Designing a nanobody against a tautomerase domain-containing protein

The target is a tautomerase domain-containing protein from Trichostrongylidae, possibly a single domain of it.

Target sequence: MPMVRVATNLPDKDVPANFEERLTDLLAESMNKPRARIAVEMMAGQRIMHGGVRNPVVLIKVHILYL

Starting nanobody, numbered sequentially along its chain: QVQLVESGGGLVQAGGSLRLSCAASGRTDSIIPMGWFRQAQGKEREFVATIFSLTDKTYYTNSVKGRFTISRDDATNTVYLQMNSLKPEDTAIYYCAAAELSSIIDLLDAETFGYWGQGTQVTVSS

The two are predicted to dock like this:
Amino acid sequence: MPMVRVATNLPDKDVPANFEERLTDLLAESMNKPRARIAVEMMAGQRIMHGGVRNPVVLIKVHILYL
Amino acid sequence: QVQLVESGGGLVQAGGSLRLSCAASGRTDSIIPMGWFRQAQGKEREFVATIFSLTDKTYYTNSVKGRFTISRDDATNTVYLQMNSLKPEDTAIYYCAAAELSSIIDLLDAETFGYWGQGTQVTVSS
Repeated sequence: MPMVRVATNLPDKDVPANFEERLTDLLAESMNKPRARIAVEMMAGQRIMHGGVRNPVVLIKVHILYL
Repeated sequence: QVQLVESGGGLVQAGGSLRLSCAASGRTDSIIPMGWFRQAQGKEREFVATIFSLTDKTYYTNSVKGRFTISRDDATNTVYLQMNSLKPEDTAIYYCAAAELSSIIDLLDAETFGYWGQGTQVTVSS
């Protein structure tokens, strides 16, 4: 089962409420898997630095869970 | 696989306006960040504007704030750059870019964007 973790330094109020739903739909289509077999976690408001600066950043990790 | 096609570049006098368009096709969705970068002759490619459609957040380099507006039409998956009050220093090739679902997306850093158009020339004469 794919598990997708998204971390961002954008504040939670700036992440739309439907983000996890939209990402689930995109992944289901691209991976040809049912939505029920995909998990998405959003971690907003994280302290993230890239290249020595605090630009707006999105980190995406995909894990495959064998359950 | 995302394909990006820019249009709308050209020659314009200082103080004038242009509207650039970037049509995205392939495996894409409105949650994918898209943006505009530019490269003047002899210079490095630089950030101009990015829209993060998940949040409708827009980001601009300081030299274009108040003059340029980025927007997106989700129905057509097309991103626009409205450029007003153009100056000769805005002369460059303008590239449309899109992120890919990868380990890191820095919305202001060209090196983290995975898909690129061929570019459209904007020339601003005095």

All structures and binding effects here are computed rather than measured, and may be mistaken.

What does changing the binder's Thr55 to Asn and Thr112 to Tyr do to affinity? It lowers predicted affinity, so the starting design remains the reference. In CDR2, Thr55 rests against target Pro16, whereas Asn55 finds no lasting partner. In CDR3, Tyr112 turns a faint contact with target His50 into packing and a hydrogen bond. That gain, and added packing elsewhere, may not repay the loss at Pro16.

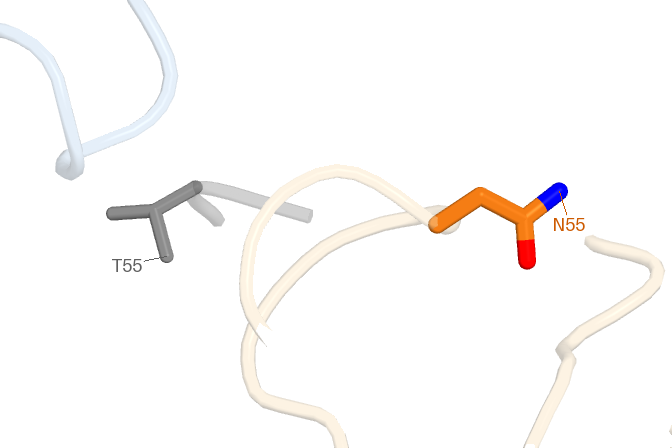
Thr55 to Asn, with the old binder overlaid on the new pose, the old side chain gray and the new orange; no target residue (otherwise blue) is near enough to draw. Dashes in these pictures mark polar contacts in a single prediction; the text goes by what most predictions agree on, which may be fewer bonds.

Is the effect of Tyr59 to Ala, Ser102 to Asn, Ser103 to Gly and Asp106 to Arg positive, negative or null? Negative, by prediction, and the reference stays. Asp106 in CDR3 hydrogen-bonds to target His50 and Asn55 and lies against Val57, while the longer, positive Arg keeps only packing with His50. Ala59 in CDR2 lacks the ring that meets target Pro56. Either loss could explain the drop.

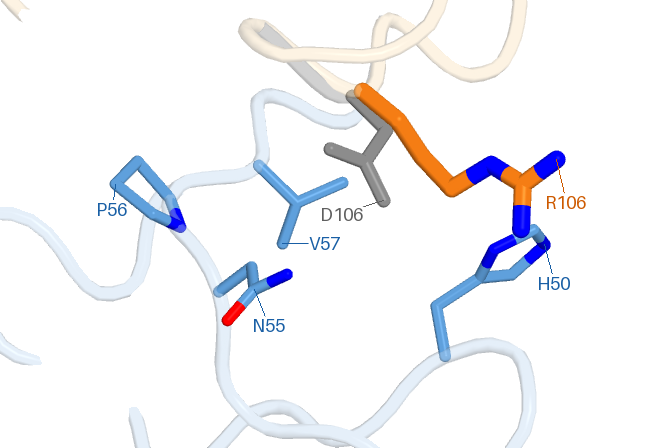
Asp106 to Arg, with target His50, Asn55, Pro56 and Val57.

Would Arg27 to Tyr, Ser30 to Ile, Phe52 to Leu and Ile105 to Val make the binder better? Probably not; predicted binding looks about the same, and the changes are not kept. In CDR1, Ile30 trades a hydrogen bond to target Arg22 for hydrophobic contact with the helix residues Leu26 and Leu27. The binder's Leu52 keeps target Val58 but loses Leu10, and Val105 preserves the backbone hydrogen bond to Val58. Gains and losses may cancel.

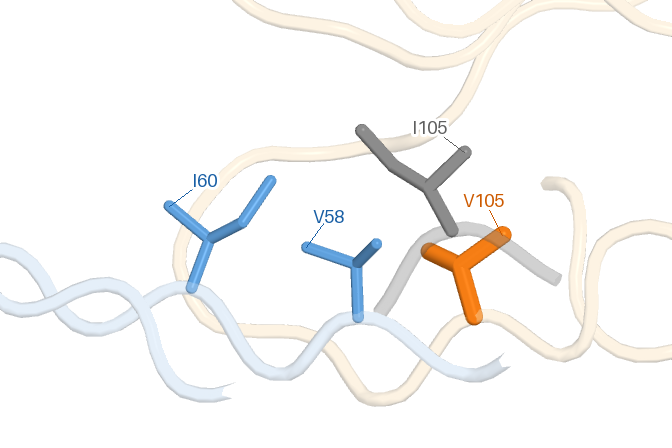
Ile105 to Val, with target Val58 and Ile60.

Is it true that Phe52 to Val, Leu101 to Arg, Ser102 to Thr and Ile105 to Gly would leave binding unaffected? No, predicted binding drops sharply, and the reference stands. The variant cannot be placed reliably, so its contacts are unknown. Plausibly, Arg101 puts charge where Leu meets target Leu26 and Ile60, while flexible Gly105 loosens the CDR3 stretch paired with the target's strand.

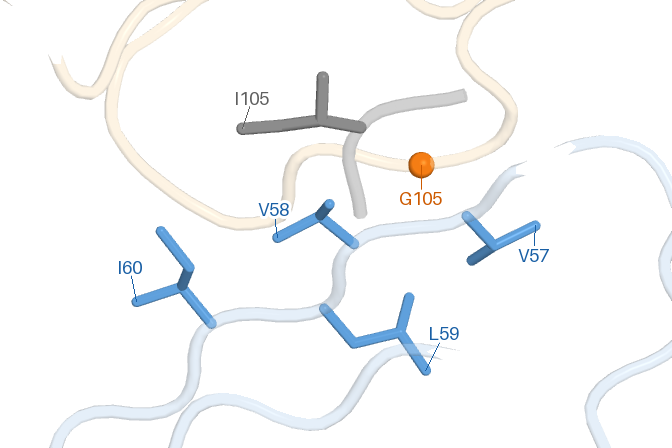
Ile105 to Gly, with target Val57, Val58, Leu59 and Ile60.

What verdict would you give Asp29 to Ser and Ser30 to Gly? Favourable; predicted binding goes up, and this variant becomes the reference. These CDR1 changes give up Asp29's marginal contacts with target Arg22 and Leu26, and Ser30's hydrogen bond to Arg22. Gly30 merely grazes Leu26, so the contacts do not explain the gain.

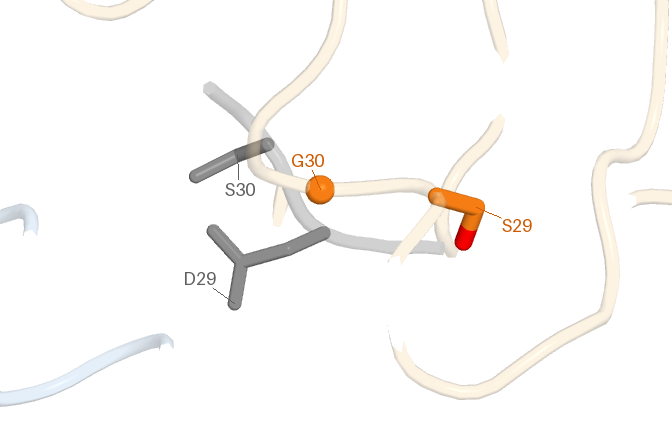
Asp29 to Ser and Ser30 to Gly, with the old binder overlaid on the new pose and no target residue near enough to draw.

Which verdict describes the consequence of Lys57 to Asn, Ser103 to Leu, Leu108 to Ile and Gly114 to Asp? Decline. The predicted fall is large, and the variant is dropped. In CDR2, Lys57's salt bridge with target Asp14 gives way to a hydrogen bond to that residue's backbone. Leu103 keeps the backbone bond to target Ile60 and adds contact with Lys61, Ile108 keeps its partners, and position 114 still has none. These modest shifts do not clearly explain so large a fall.

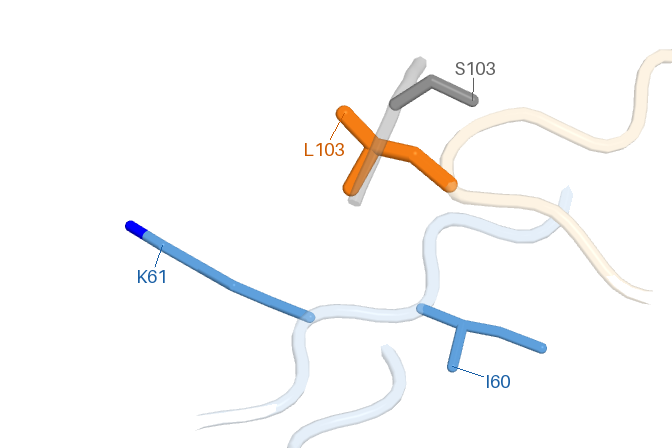
Ser103 to Leu, with target Ile60 and Lys61.

What do Arg27 to Phe, Ile104 to Thr, Asp106 to Gly and Asp109 to Asn do to affinity? They lower it greatly in the prediction, leaving the reference in place. With no side chain, Gly106 forfeits the hydrogen bonds to target His50 and Asn55, a likely cause. Thr104 also brings a polar group beside target Leu59, and the binder's Thr55 and Leu101 lose target Pro16 and Ile60, respectively.

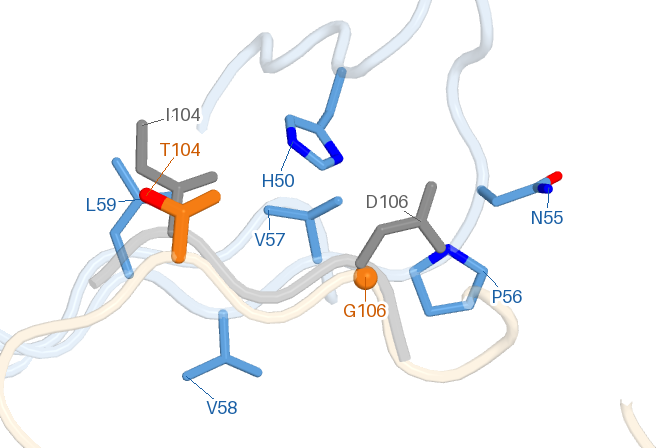
Asp106 to Gly and Ile104 to Thr, with target His50 and Asn55 through Leu59.

Is the effect of Pro33 to Val, Lys57 to His and Ile104 to Val positive, negative or null? Positive, as computed, making this the new reference. His57 loses the salt bridge to target Asp14 but stays against it and bonds to its backbone, so that charge pair appears dispensable. Val104 keeps target Leu59 and exchanges Val57 for His50, while neighbouring Ile105 gains packing with target Val58. Val33 in CDR1 has no lasting contact. The strand may fit more snugly, but no single change can be credited.

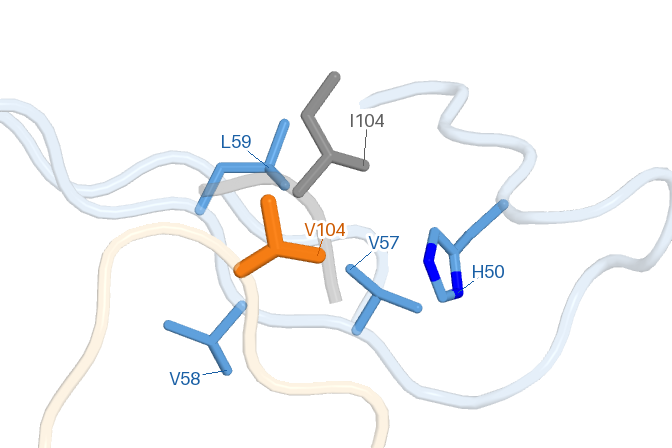
Ile104 to Val, with target His50, Val57, Val58 and Leu59.

Would Tyr59 to Met and Leu108 to Thr make the binder better? Probably not; it looks far worse in the prediction and is set aside. In the reference, both residues lie against target Pro56, and Leu108 also meets Asn55. No dependable structure emerges for the variant, but aromatic rings stack well on proline, and Met may be a poor substitute.

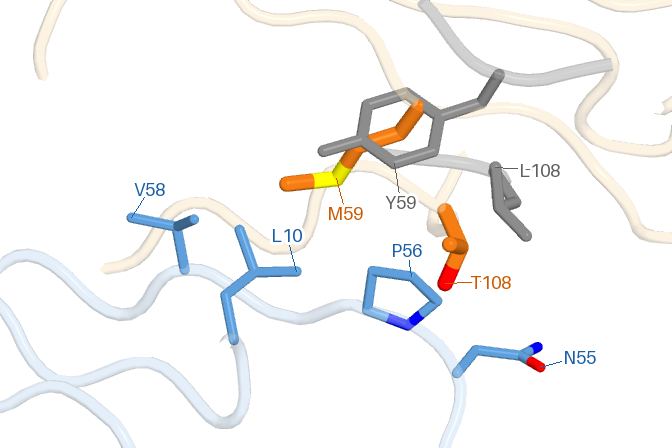
Leu108 to Thr and Tyr59 to Met, with target Leu10, Asn55, Pro56 and Val58.

Is it true that Tyr59 to Met and Asp109 to Tyr would leave binding unaffected? No, computed binding falls steeply, and the reference holds. Again the variant's placement is uncertain. Asp109 in CDR3 only brushes target His50, so suspicion falls on the repeated loss of the Tyr59 ring, though bulky Tyr109 could contribute.

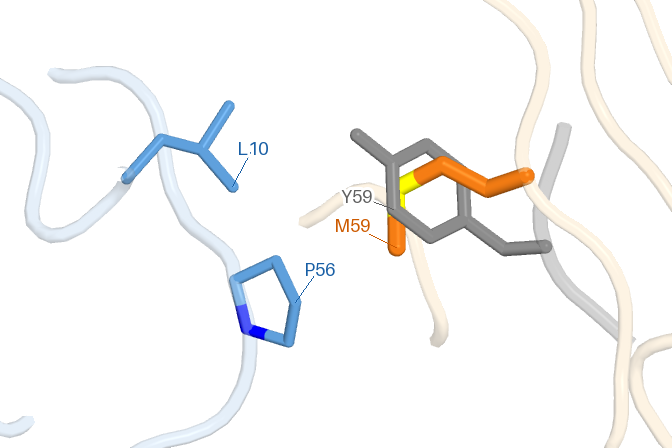
Tyr59 to Met, with target Leu10 and Pro56.

What verdict would you give Phe52 to Trp, Leu54 to Phe, Leu101 to Ile and Val104 to Met? Unfavourable; predicted binding goes far down, and nothing is kept. The larger side chains at 52, 54 and 104 reach more of the target. Yet where Leu101 spans target Leu23, Leu26, Leu27 and Ile60, Ile101 reaches only Leu26. Target Arg22 also loses its hydrogen bond with binder Ser53 and its salt bridge with binder Asp56. Shape seems to matter more than hydrophobic bulk.

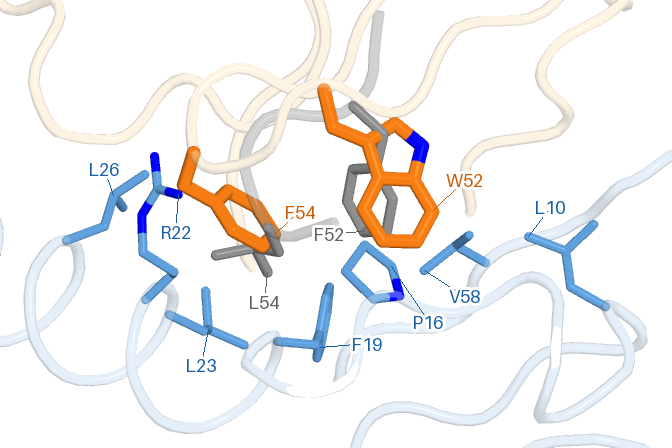
Leu54 to Phe and Phe52 to Trp, with the old binder overlaid on the new pose, near target residues including Leu10, Phe19, Arg22 and Val58.

Which verdict describes the consequence of Leu101 to Tyr, Ser103 to Thr, Asp106 to Ser and Leu108 to Phe? Decline. The predicted loss is severe, so the reference is unchanged. Tyr101 loses target Leu23 and Ile60, and the short Ser106 makes neither hydrogen bond to target His50 or Asn55. Thr103 and Phe108 retain their predecessors' contacts, making the other two changes likelier causes.

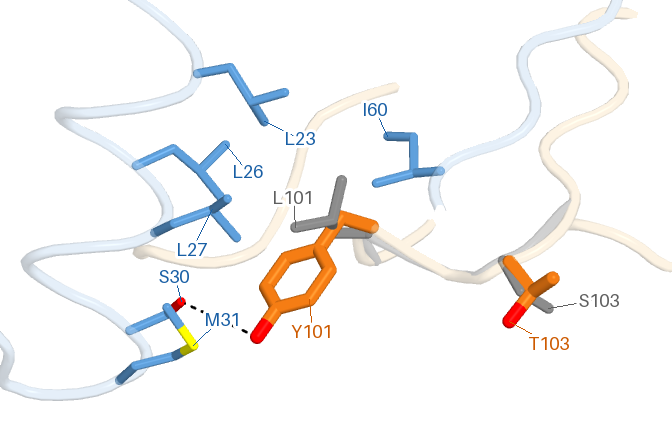
Leu101 to Tyr and Ser103 to Thr, with target residues including Leu23, Leu26, Leu27 and Ile60.

What do Asp106 to Thr and Asp109 to Tyr do to affinity? They lower predicted affinity steeply and are discarded. The modelled complex is too uncertain to read. Removing the carboxylate that bonds to target His50 and Asn55 fits the earlier losses at 106, but Tyr109 also appears in another poor variant.

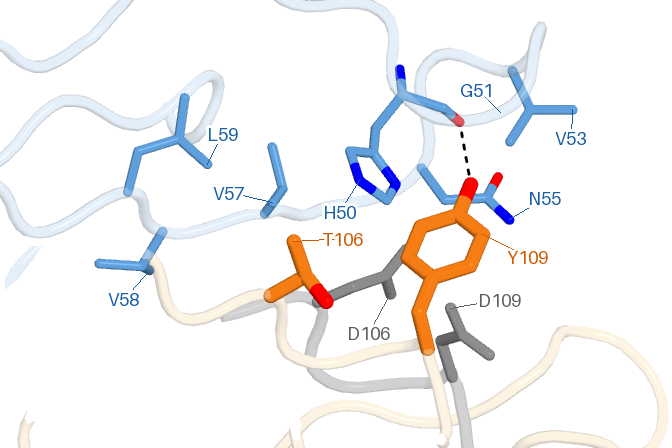
Asp106 to Thr and Asp109 to Tyr, with target residues including His50, Asn55 and Val57.

Is the effect of Leu54 to Ile, Ile105 to Tyr and Leu107 to Val positive, negative or null? Strongly negative, by prediction, and the reference stays. There, Leu54 sits against the target's helix, while Ile105 and Leu107 make backbone bonds and close contact with target Val58 and Pro56, respectively. Altered side chains might disturb that pairing, but there is no trustworthy structure to check.

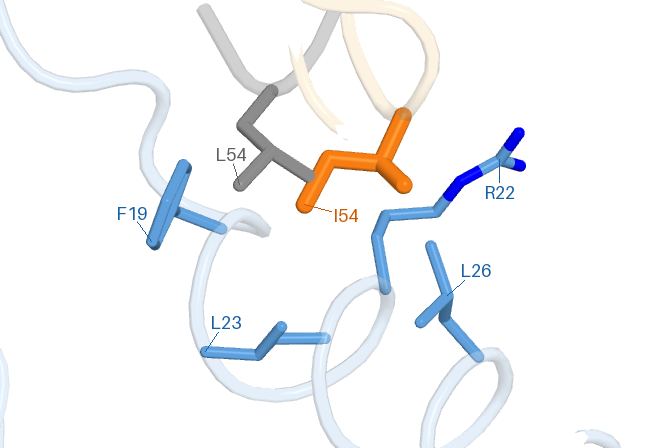
Leu54 to Ile, with target Phe19, Arg22, Leu23 and Leu26.

Would Leu54 to Ile, Thr55 to Met, Leu101 to Glu and Leu107 to Met make the binder better? Probably not; modelled binding looks much worse, and none is carried forward. Ile54 keeps its helix contacts, and Met55 additionally reaches target Leu10 and Val15. However, Glu101 retains only target Leu27, probably because charge suits this oily patch poorly. Binder positions 105 and 107 also lose their packing against target Val58 and Pro56.

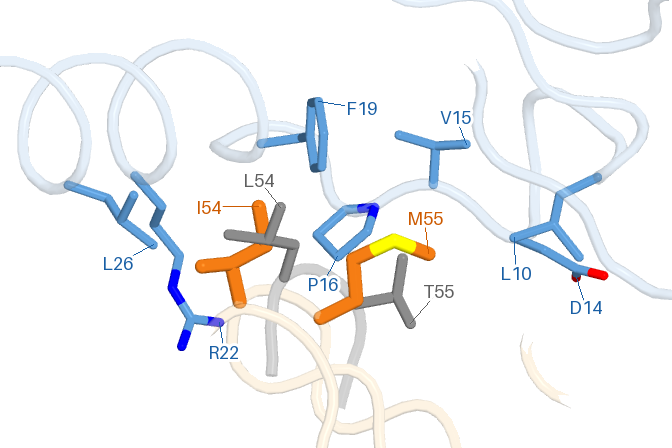
Thr55 to Met and Leu54 to Ile, with target residues including Leu10, Val15, Pro16, Phe19 and Arg22.

Is it true that Ile32 to Val, Leu108 to Gly, Thr112 to Ala and Phe113 to Met would leave binding unaffected? No, predicted binding rises, and this becomes the reference. Gly108 surrenders packing against target Asn55 and Pro56, but binder Tyr59 gains a hydrogen bond to Asn55, and His57 moves from target Asp14 to Leu10 and Pro56. Removing Leu108 may make room for CDR2. The other changes make little or no target contact, though they could act indirectly.

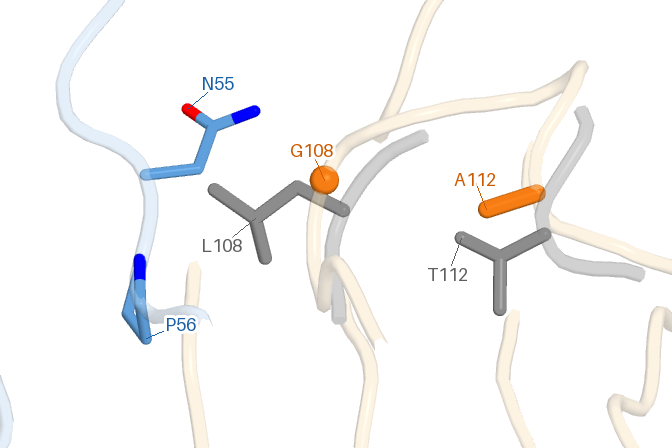
Leu108 to Gly and Thr112 to Ala, with target Asn55 and Pro56.

This last variant is the best overall, predicted to bind far better than the start. It carries Asp29 to Ser, Ser30 to Gly, Ile32 to Val, Pro33 to Val, Lys57 to His, Ile104 to Val, Leu108 to Gly, Thr112 to Ala and Phe113 to Met.

Final sequence: QVQLVESGGGLVQAGGSLRLSCAASGRTSGIVVMGWFRQAQGKEREFVATIFSLTDHTYYTNSVKGRFTISRDDATNTVYLQMNSLKPEDTAIYYCAAAELSSVIDLGDAEAMGYWGQGTQVTVSS

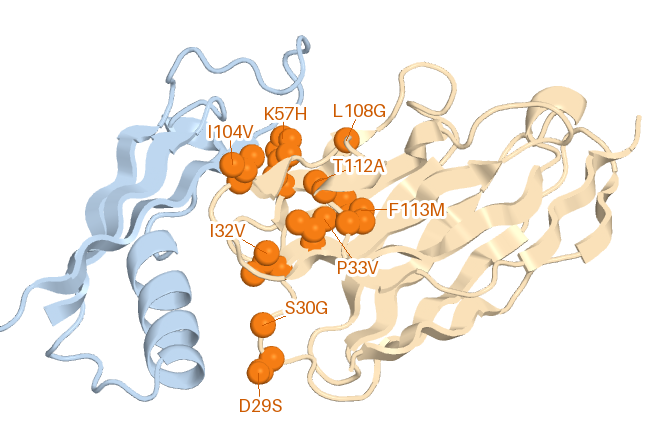
The final complex, with the target pale blue, the binder pale orange and side chains that differ from the start as orange spheres.

The predictions favour a CDR3 whose backbone at 103, 105 and 107 pairs with target Ile60, Val58 and Pro56. Around it, they favour Leu101 in the hydrophobic patch between helix and strand, a compact nonpolar residue at 104, and Asp106 bonding to target His50 and Asn55. In CDR2, they favour Phe52, Leu54 and Thr55 around target Phe19, Ser53 and Asp56 engaging target Arg22, and the rings of His57 and Tyr59 against target Pro56. Small residues appear welcome at binder positions 29, 30 and 108.

Because the changes come in groups, each preference is an inference. Still, the predictions argue against replacing Tyr59, Leu101 or Asp106, putting charge into the hydrophobic patch, or adding bulk merely to touch more of the target.